The binder covers a surface made of a β-strand edge and a neighbouring helix on a histidine kinase/HSP90-like ATPase domain-containing protein from Paraconexibacter. The strand offers backbone groups for hydrogen bonding, while the helix presents small and aliphatic side chains interspersed with arginines. All structures and binding outcomes described here are computed rather than measured.

The target sequence is: MTGAEPTTLAARQLDGVRLDLAIGPLLAPALARTVGALAARADLTLDRLDDAVLVADAISHGATAEAVDDRLPIRVETRPGALTLRIGPLRDGGARRLLDGADDAVPGAQIIQRLASRARVSGGGSRNEYLVVELLQEGTP

The starting binder sequence is: DDNFDAAGISLKDQKRIRRLAAKVERLASRGRYRRAERALGELIDVMIRVKPNFELVIDAEPDEDADDRDRKRYRIRIRFFRRR

Predicted structure:
């Protein structure tokens, strides 16, 4: 039993990229590439890496309407076997619309709900609402 | 950009990162988005391998003054996070 304490687990979330992306043509590729590279570093299988990239694409597609000031702040954090996306701050209700699919024309919510291990709205109120999505390497052998 | 030395990133890698960022900005501002995408992917790969705790800021302003109205153009700027 060496120095592996609970605080060491928190420190292992040191892989953490922050993206502050203007709505525009580079948003989706920046998010997808970052998520894919970090999923690989987190030792997700190729199937879960592909799932993470699909989730990233769904977020990129749906989040444009929910951005505050035409910008999308995103944190992508990893630990062994897990990748977490924190998207926001979003417009009031925007994280919920991303997760639930506000207008039937956006299939991204189904992708997030089917592929993410956990997806939730965090915070509340205008300029304080986040979508939090976590992909775990499922189980395991 | 000014956190590169503090983060211990080699001069070779700093030069490569700056070159790739400039390439993305140039290509995207000219409307060459597929090529800009490739350069951006390479930039992100390098940054994650060298310093996986960076912040990447991408600004994009629609260029409504552009003479070419049949396609959208954006002025693109890329900035790197200084750790605070």
């Amino acid at each position: 039993m060496t120095g592996a304490e609970p605080t060491t687990l928190a420190a292992r979330q040191l892989d953490g990229v922050r993206l502050d992306l203007a709505i525009g043509p580079l948003l989706a590729p920046a998010l997808a590439r970052t998520v894919g590279a970090l999923a690989a570093r987190a030792d997700l299988t190729l199937d879960r890496l592909d799932d993470a990239v699909l989730v990233a694409d769904a977020i990129s597609h749906g989040a444009t309407a929910e951005a505050v000031d035409d910008r999308l702040p995103i944190r992508v954090e990893t630990r062994p076997g897990a990748l977490t996306l924190r998207i926001g701050p979003l417009r009031d209700g925007g994280a919920r619309r991303l997760l639930d699919g506000a207008d039937d024309a956006v299939p991204g919510a189904q992708i997030i709900q089917r592929l993410a291990s956990r997806a939730r709205v965090s915070g509340g109120g205008s300029r304080n609402e986040y979508l939090v999505v976590e992909l775990l390497q499922e189980g395991t052998p | 950009d000014d956190n590169f030395d503090a983060a211990g990133i080699s001069l070779k890698d700093q030069k490569r990162i700056r070159r790739l960022a400039a390439k993305v900005e140039r290509l995207a501002s000219r409307g060459r988005y597929r090529r800009a995408e490739r350069a951006l992917g390479e930039l992100i790969d390098v940054m994650i391998r060298v310093k996986p705790n960076f912040e990447l800021v991408i600004d994009a302003e629609p260029d409504e003054d552009a003479d070419d109205r049949d396609r959208k153009r954006y002025r693109i700027r890329i900035r790197f996070f200084r750790r605070r």

The binder's first strand, residues 53 to 59, pairs with target residues G16 to A22, and its second helix lies against the target from P25 to R41. Each trial mutates the best binder so far, called the reference, and its mutations are carried forward only if predicted binding improves.

Trial 1 makes E37Q in the second helix, where the glutamate rests against target P29. In summary, the prediction is a neutral change. Glutamine keeps that contact, which suggests that the negative charge contributes little here.

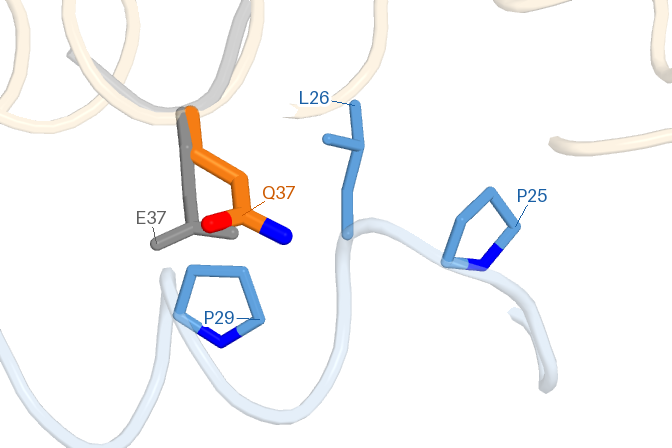
E37Q beside target P25, L26 and P29, with the old side chain in gray, the new one in orange and the target's residues in blue. Here and below, any dashes link polar atoms that lie close in one sampled model; the text goes by what most predictions agree on, which may be fewer bonds.

Trial 2 combines E37R, at the same P29 contact, with G41F, at a helical glycine that grazes target R33. Introducing the pair is expected to leave binding intact. The arginine still meets P29, the phenylalanine covers P29 and R33, and binder R83 reaches target R18. Filling the space over the glycine apparently brings no net benefit in this combination.

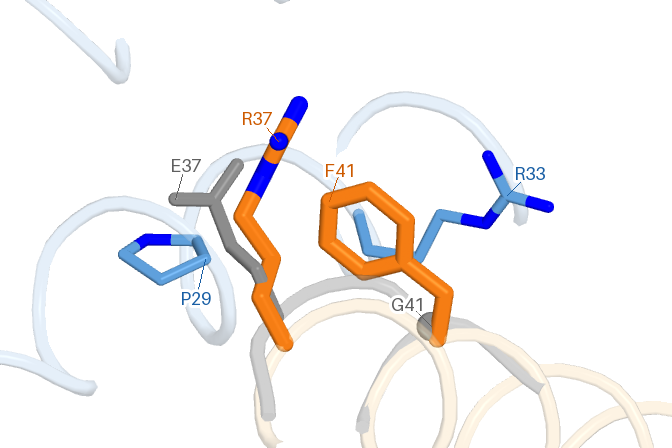
G41F and E37R with target P29 and R33.

Trial 3 alters the first strand through F54M and V57Y. Binder F54 lies against target V17 and shares a backbone hydrogen bond with R18, while binder V57 touches target D20. With both mutations on the binder, predicted binding is down against the reference. The tyrosine keeps D20 and hydrogen-bonds to target R71, but the methionine makes only glancing contact, and backbone bonds to target G16 and R18 disappear. Loosened strand pairing may be responsible, although neither mutation is isolated.

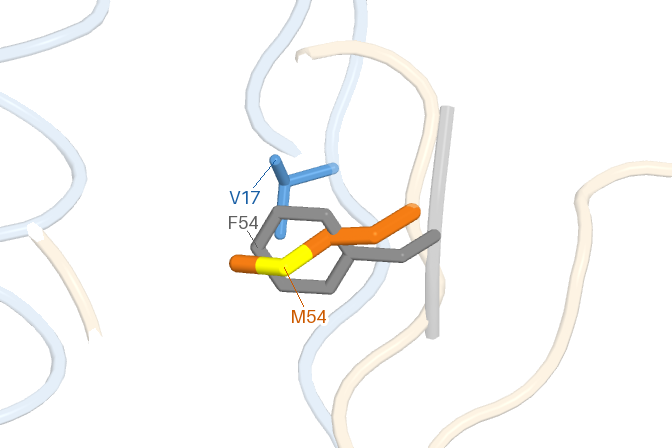
F54M next to target V17.

Trial 4 makes I44L, at a helical residue seated on target A30, R33 and T34. The model estimates that binding does not change. Leucine retains A30 and R33 but gives up T34, while binder R83 gains a hydrogen bond to the target G16 backbone. The site seems to accept a differently branched aliphatic side chain.

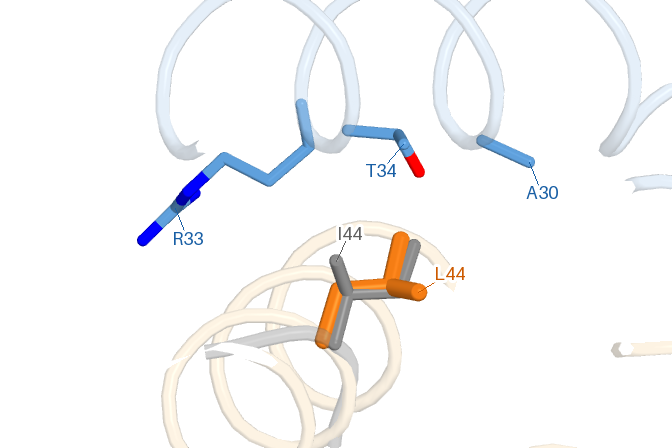
I44L against target A30, R33 and T34.

Trial 5 tests E55Q, where the binder strand lies alongside target R18. The computed result is neutral. Glutamine packs against the arginine as glutamate does, so this contact probably owes little to their opposite charges.

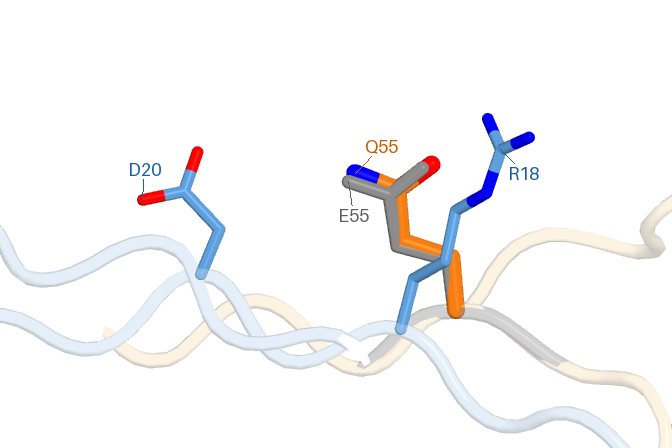
E55Q with target R18 and D20.

Trial 6 makes F54Q, removing the ring that covers target V17. Introducing it should, by prediction, leave binding intact. Yet glutamine only skims target R18, and binder P52 loses its hold on target D15, G16 and R41. Binder I48 now reaches V17 and may compensate in part, but the contacts do not readily explain this tolerance.

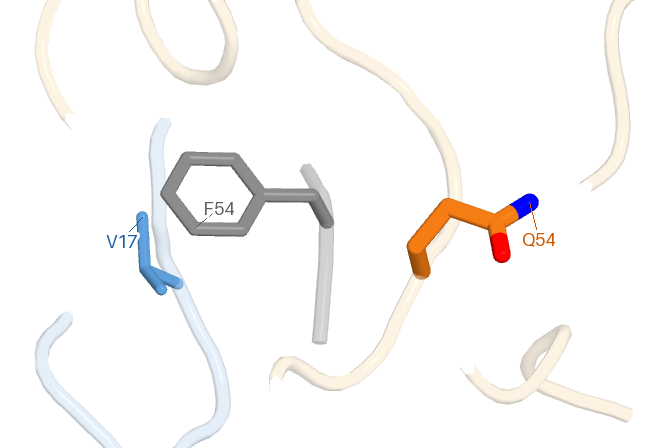
F54Q beside target V17.

Trial 7 applies D45N to the helical aspartate that forms a salt bridge with target R33. Modelled binding is flat against the reference. The bridge is gone, and asparagine merely brushes target A37. A plausible reason is that surface ion pairs often gain little over separate solvation by water.

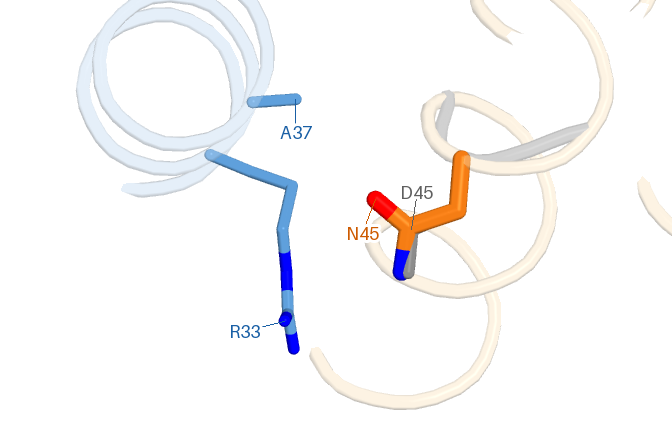
D45N with target R33 and A37.

Trial 8 replaces the glutamate on target P29 through E37M. The model estimates no change in binding. Methionine meets the proline just as glutamate, glutamine and arginine do, suggesting that the aliphatic stem common to all of them is sufficient.

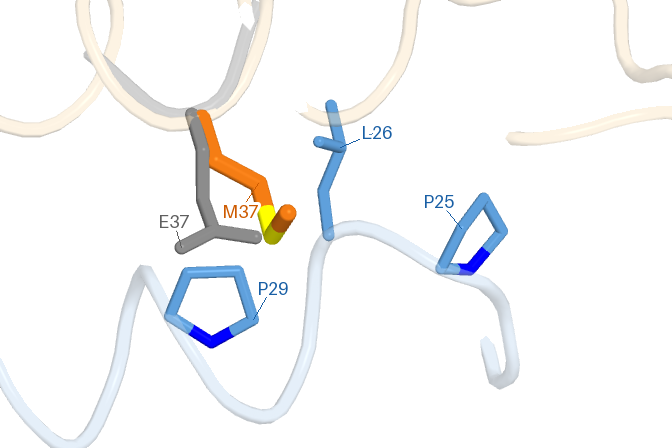
E37M near target P25, L26 and P29.

Trial 9 pairs E55L, at the strand contact with target R18, with F81G, at a loop residue that hardly reaches the same arginine. The predicted result is an improvement, and this design becomes the reference. Leucine packs against R18, while the glycine has no lasting contact with the target. Leucine may suit both the strand and the arginine's aliphatic stem, or losing the ring may relieve crowding; the two contributions cannot be separated.

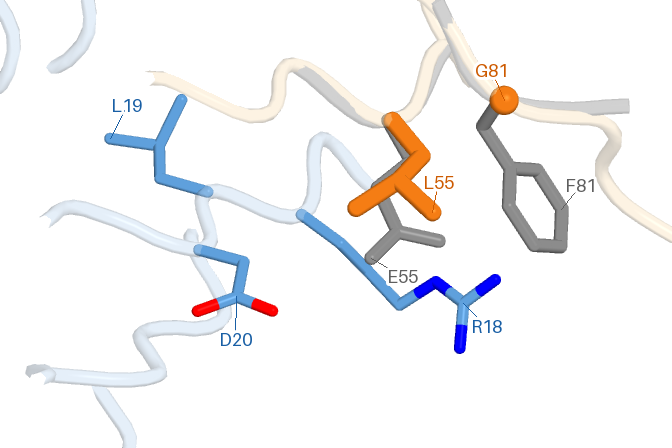
E55L and F81G with target R18, L19 and D20.

Trial 10 combines I44E, at the contact with target A30, R33 and T34, and D59E, at the strand's salt bridge to target R71. Introducing them is predicted to lower binding. Binder E44 stays on A30 and R33 and hydrogen-bonds to T34, but the longer E59 loses the bridge. The cost could come from partly burying a charge between the helices, from the lost ion pair, or from both.

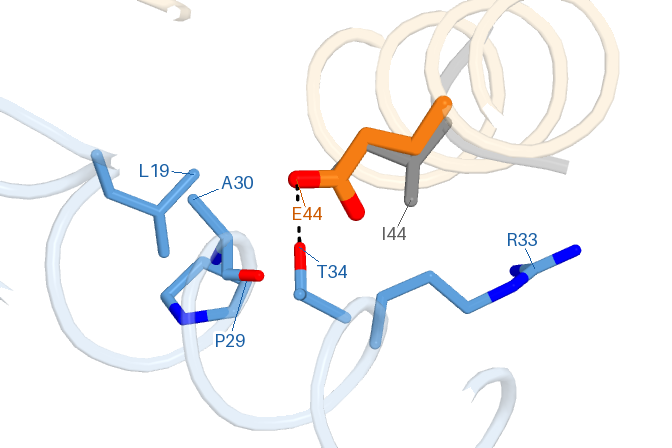
I44E among target L19, P29, A30, R33 and T34.

Trial 11 makes I48F, at a helical position that touches target L38 and R41 in the current reference. With the ring on the binder, computed binding stays level. Phenylalanine additionally reaches target V17, T34 and A37, but binder I44 loses T34 and binder P52 loses R41. The larger residue appears to gain its contacts partly at its neighbours' expense.

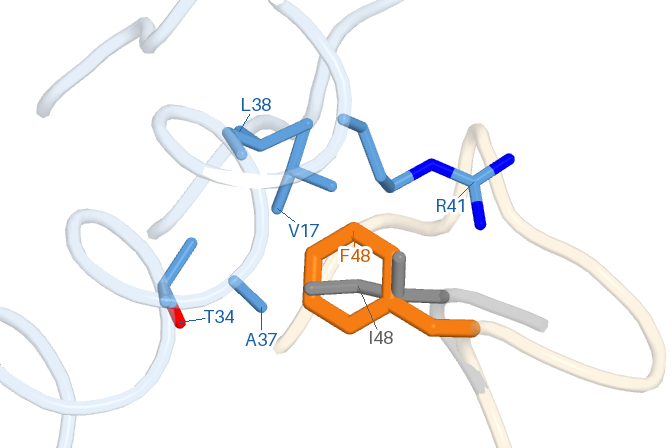
I48F with target V17, T34, A37, L38 and R41.

Trial 12 joins G41E, at the glycine near target R33, to P52D, at the loop proline that touches target D15 and R41 and bonds to the G16 backbone. The model estimates that binding is unchanged. The glutamate settles against R33, the aspartate makes only marginal contact, and binder I48 exchanges its packing on target R41 for a backbone hydrogen bond. These gains and losses may roughly cancel.

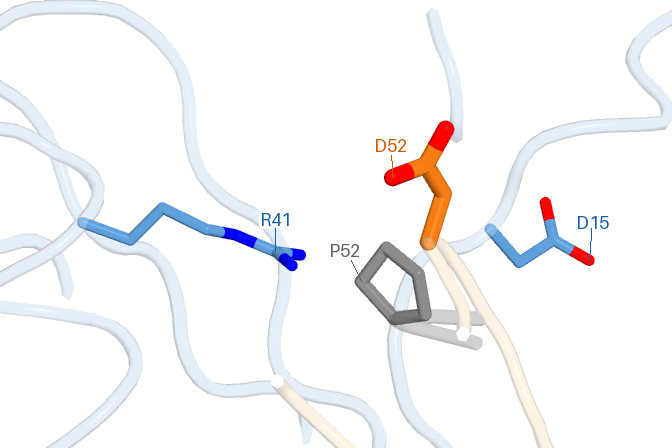
P52D beside target D15 and R41.

Trial 13 reverses a charge with R83E, in the binder's tail at the fringe of target R18. In summary, the modelled change is neutral. Glutamate forms a salt bridge with R18, but an ion pair made from a probably mobile chain end may be worth little.

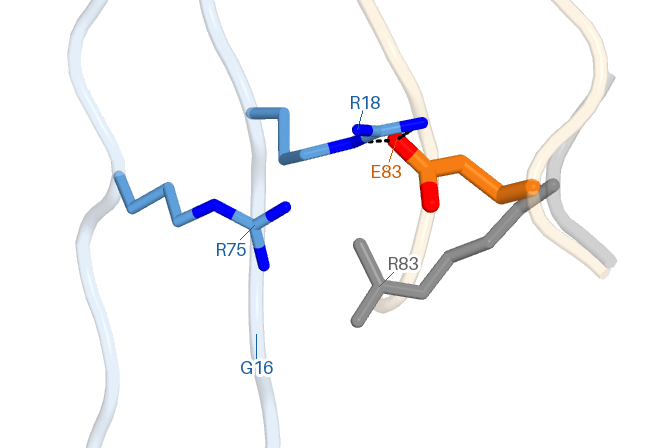
R83E with target G16, R18 and R75.

Trial 14 combines Y74H, where the second strand touches target P25, with R83M, at the tail position near target R18. Introducing both is expected to preserve binding. Histidine makes no persistent contact, whereas methionine lies along target G16, V17 and R18. Binder F54 also gains a backbone bond to G16, and binder I48 reaches target A37. A loss at one end of the interface may offset gains at the other.

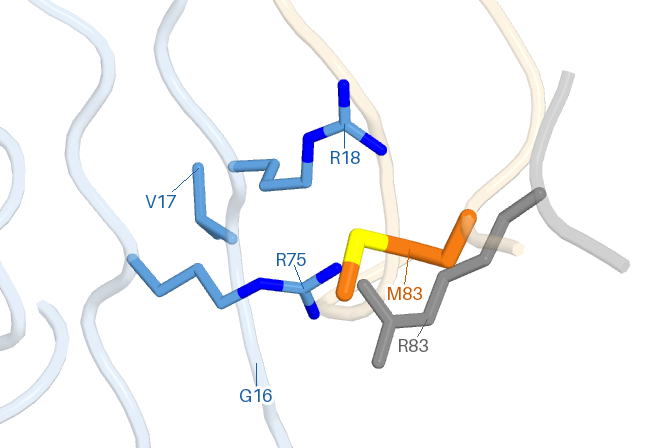
R83M with target G16, V17, R18 and R75.

Trial 15 makes N53F at the start of the first strand, where the reference's asparagine only brushes target G16. Predicted binding is up against the reference, and the mutation is carried forward. The ring spreads over target L14, D15 and G16, and binder F54 gains a backbone bond to G16. Elsewhere, binder Y74 shifts from target P25 to L26, and binder I48 leaves target R41. The ring probably helps by burying more surface and securing this end of the paired strands.

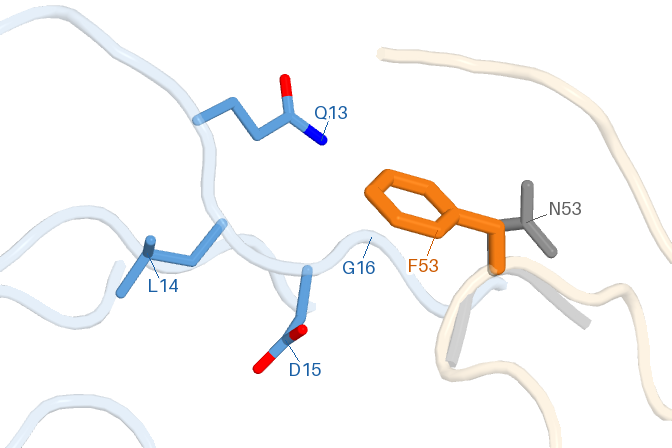
N53F beside target Q13, L14, D15 and G16.

Trial 16 pairs G41A, near target R33, with F53N, which takes the ring off target L14, D15 and G16. The model estimates diminished binding. Alanine touches R33, but asparagine scarcely meets G16, and binder F54 loses its backbone bond there. Because this mirrors the preceding trial, the reversion is the likelier cause.

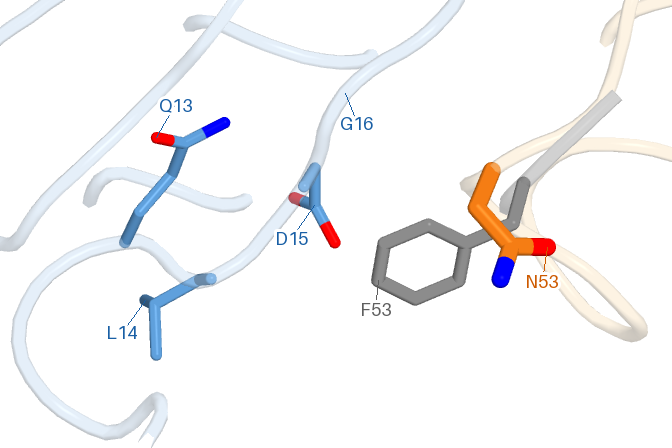
F53N beside target Q13, L14, D15 and G16.

Trial 17 makes F54Y, at the residue that covers target V17 and now pairs with both G16 and R18. The prediction is a setback. Tyrosine keeps only slight contact with V17 and R18, and binder P52 disengages, although binder F53 picks up a backbone bond to G16. The hydroxyl may fit poorly here, but polarity alone cannot be the reason, since glutamine is tolerated in the starting design.

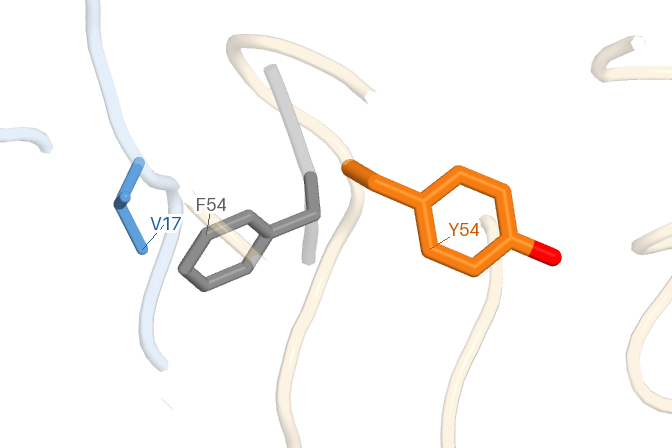
F54Y next to target V17.

Trial 18 combines G41E, at the glycine bordering target R33, with L55N, at the leucine on target R18. Introducing them is predicted to reduce binding. Each new side chain packs against its respective arginine, and binder Y74 moves from target L26 to G24 and P25, with binder I76 taking over L26. Since G41E is part of a neutral pair in trial 12, L55N is the more likely cause, perhaps because asparagine offers less nonpolar surface and favors strands less.

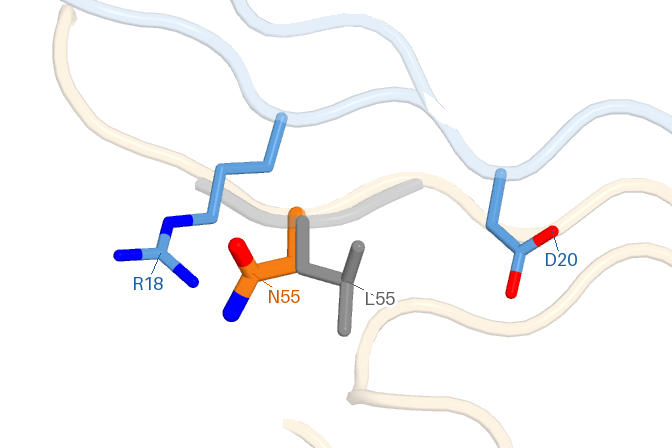
L55N with target R18 and D20.

Trial 19 couples F54R, at the ring on target V17, with I58V, at a strand residue resting on target L21 and L26. With both on the binder, computed binding falls far below the reference. Arginine keeps the backbone bond to target R18 but loses V17, and the backbone bonds to target G16 vanish. Valine preserves its strand pairing and L21, yet neither it nor binder Y74 reaches L26. Weaker nonpolar packing at both ends of the strand may explain the large drop, though the share of each mutation is unknown.

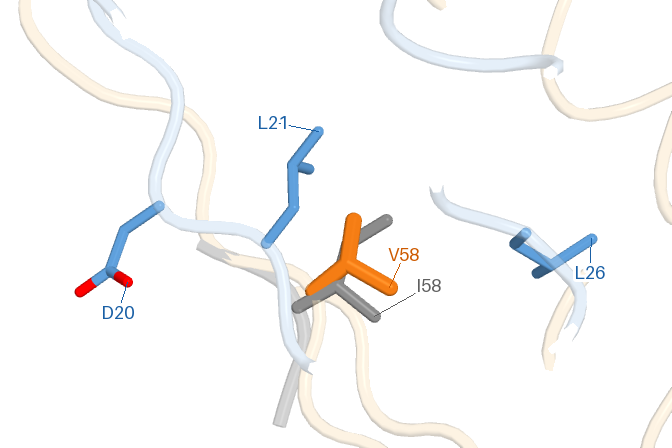
I58V with target D20, L21 and L26.

The best design overall comes from trial 15 and carries N53F, E55L and F81G. It is predicted to bind better than the starting design, and its interface is modelled with confidence.

Its sequence is: DDNFDAAGISLKDQKRIRRLAAKVERLASRGRYRRAERALGELIDVMIRVKPFFLLVIDAEPDEDADDRDRKRYRIRIRFGRRR

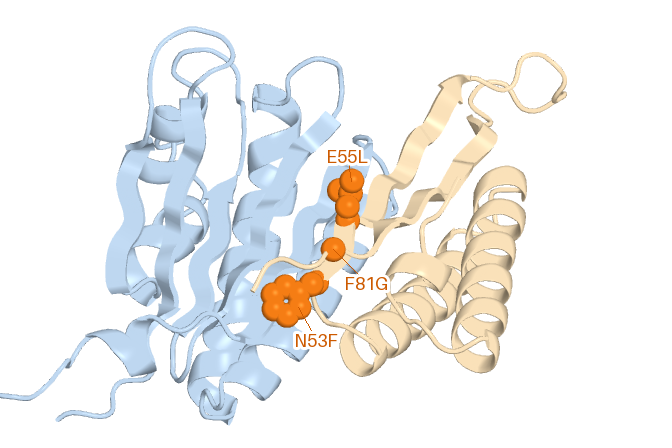
The whole final complex, with the target in pale blue, the binder in pale orange and the side chains that differ from the start as orange spheres.

Against this target, the predictions favor a binder strand that pairs with the backbone from G16 to A22, through binder residues 52, 54, 56 and 58, and surrounds those hydrogen bonds with nonpolar side chains. The clearest preference is for phenylalanine at binder position 53, over target L14 to G16. Leucine at 55, against target R18, is also favored, although its gain is seen only together with G81 on the binder. Binder F54 on target V17 and binder I58 on target L21 and L26 are best retained, while binder L56 covers target L19 and remains untested.

On the binder helix, L40, I44 and I48 supply nonpolar packing, with leucine accepted at 44 and phenylalanine at 48. Position 37 tolerates varied long side chains, and neither removing the salt bridge at 45 nor adding one at 83 shifts predicted binding. The predictions argue against tyrosine at 54 and, less certainly because the evidence comes from paired mutations, against asparagine at 53 or 55, methionine or arginine at 54, a shorter side chain at 58, and glutamates at 44 and 59 together.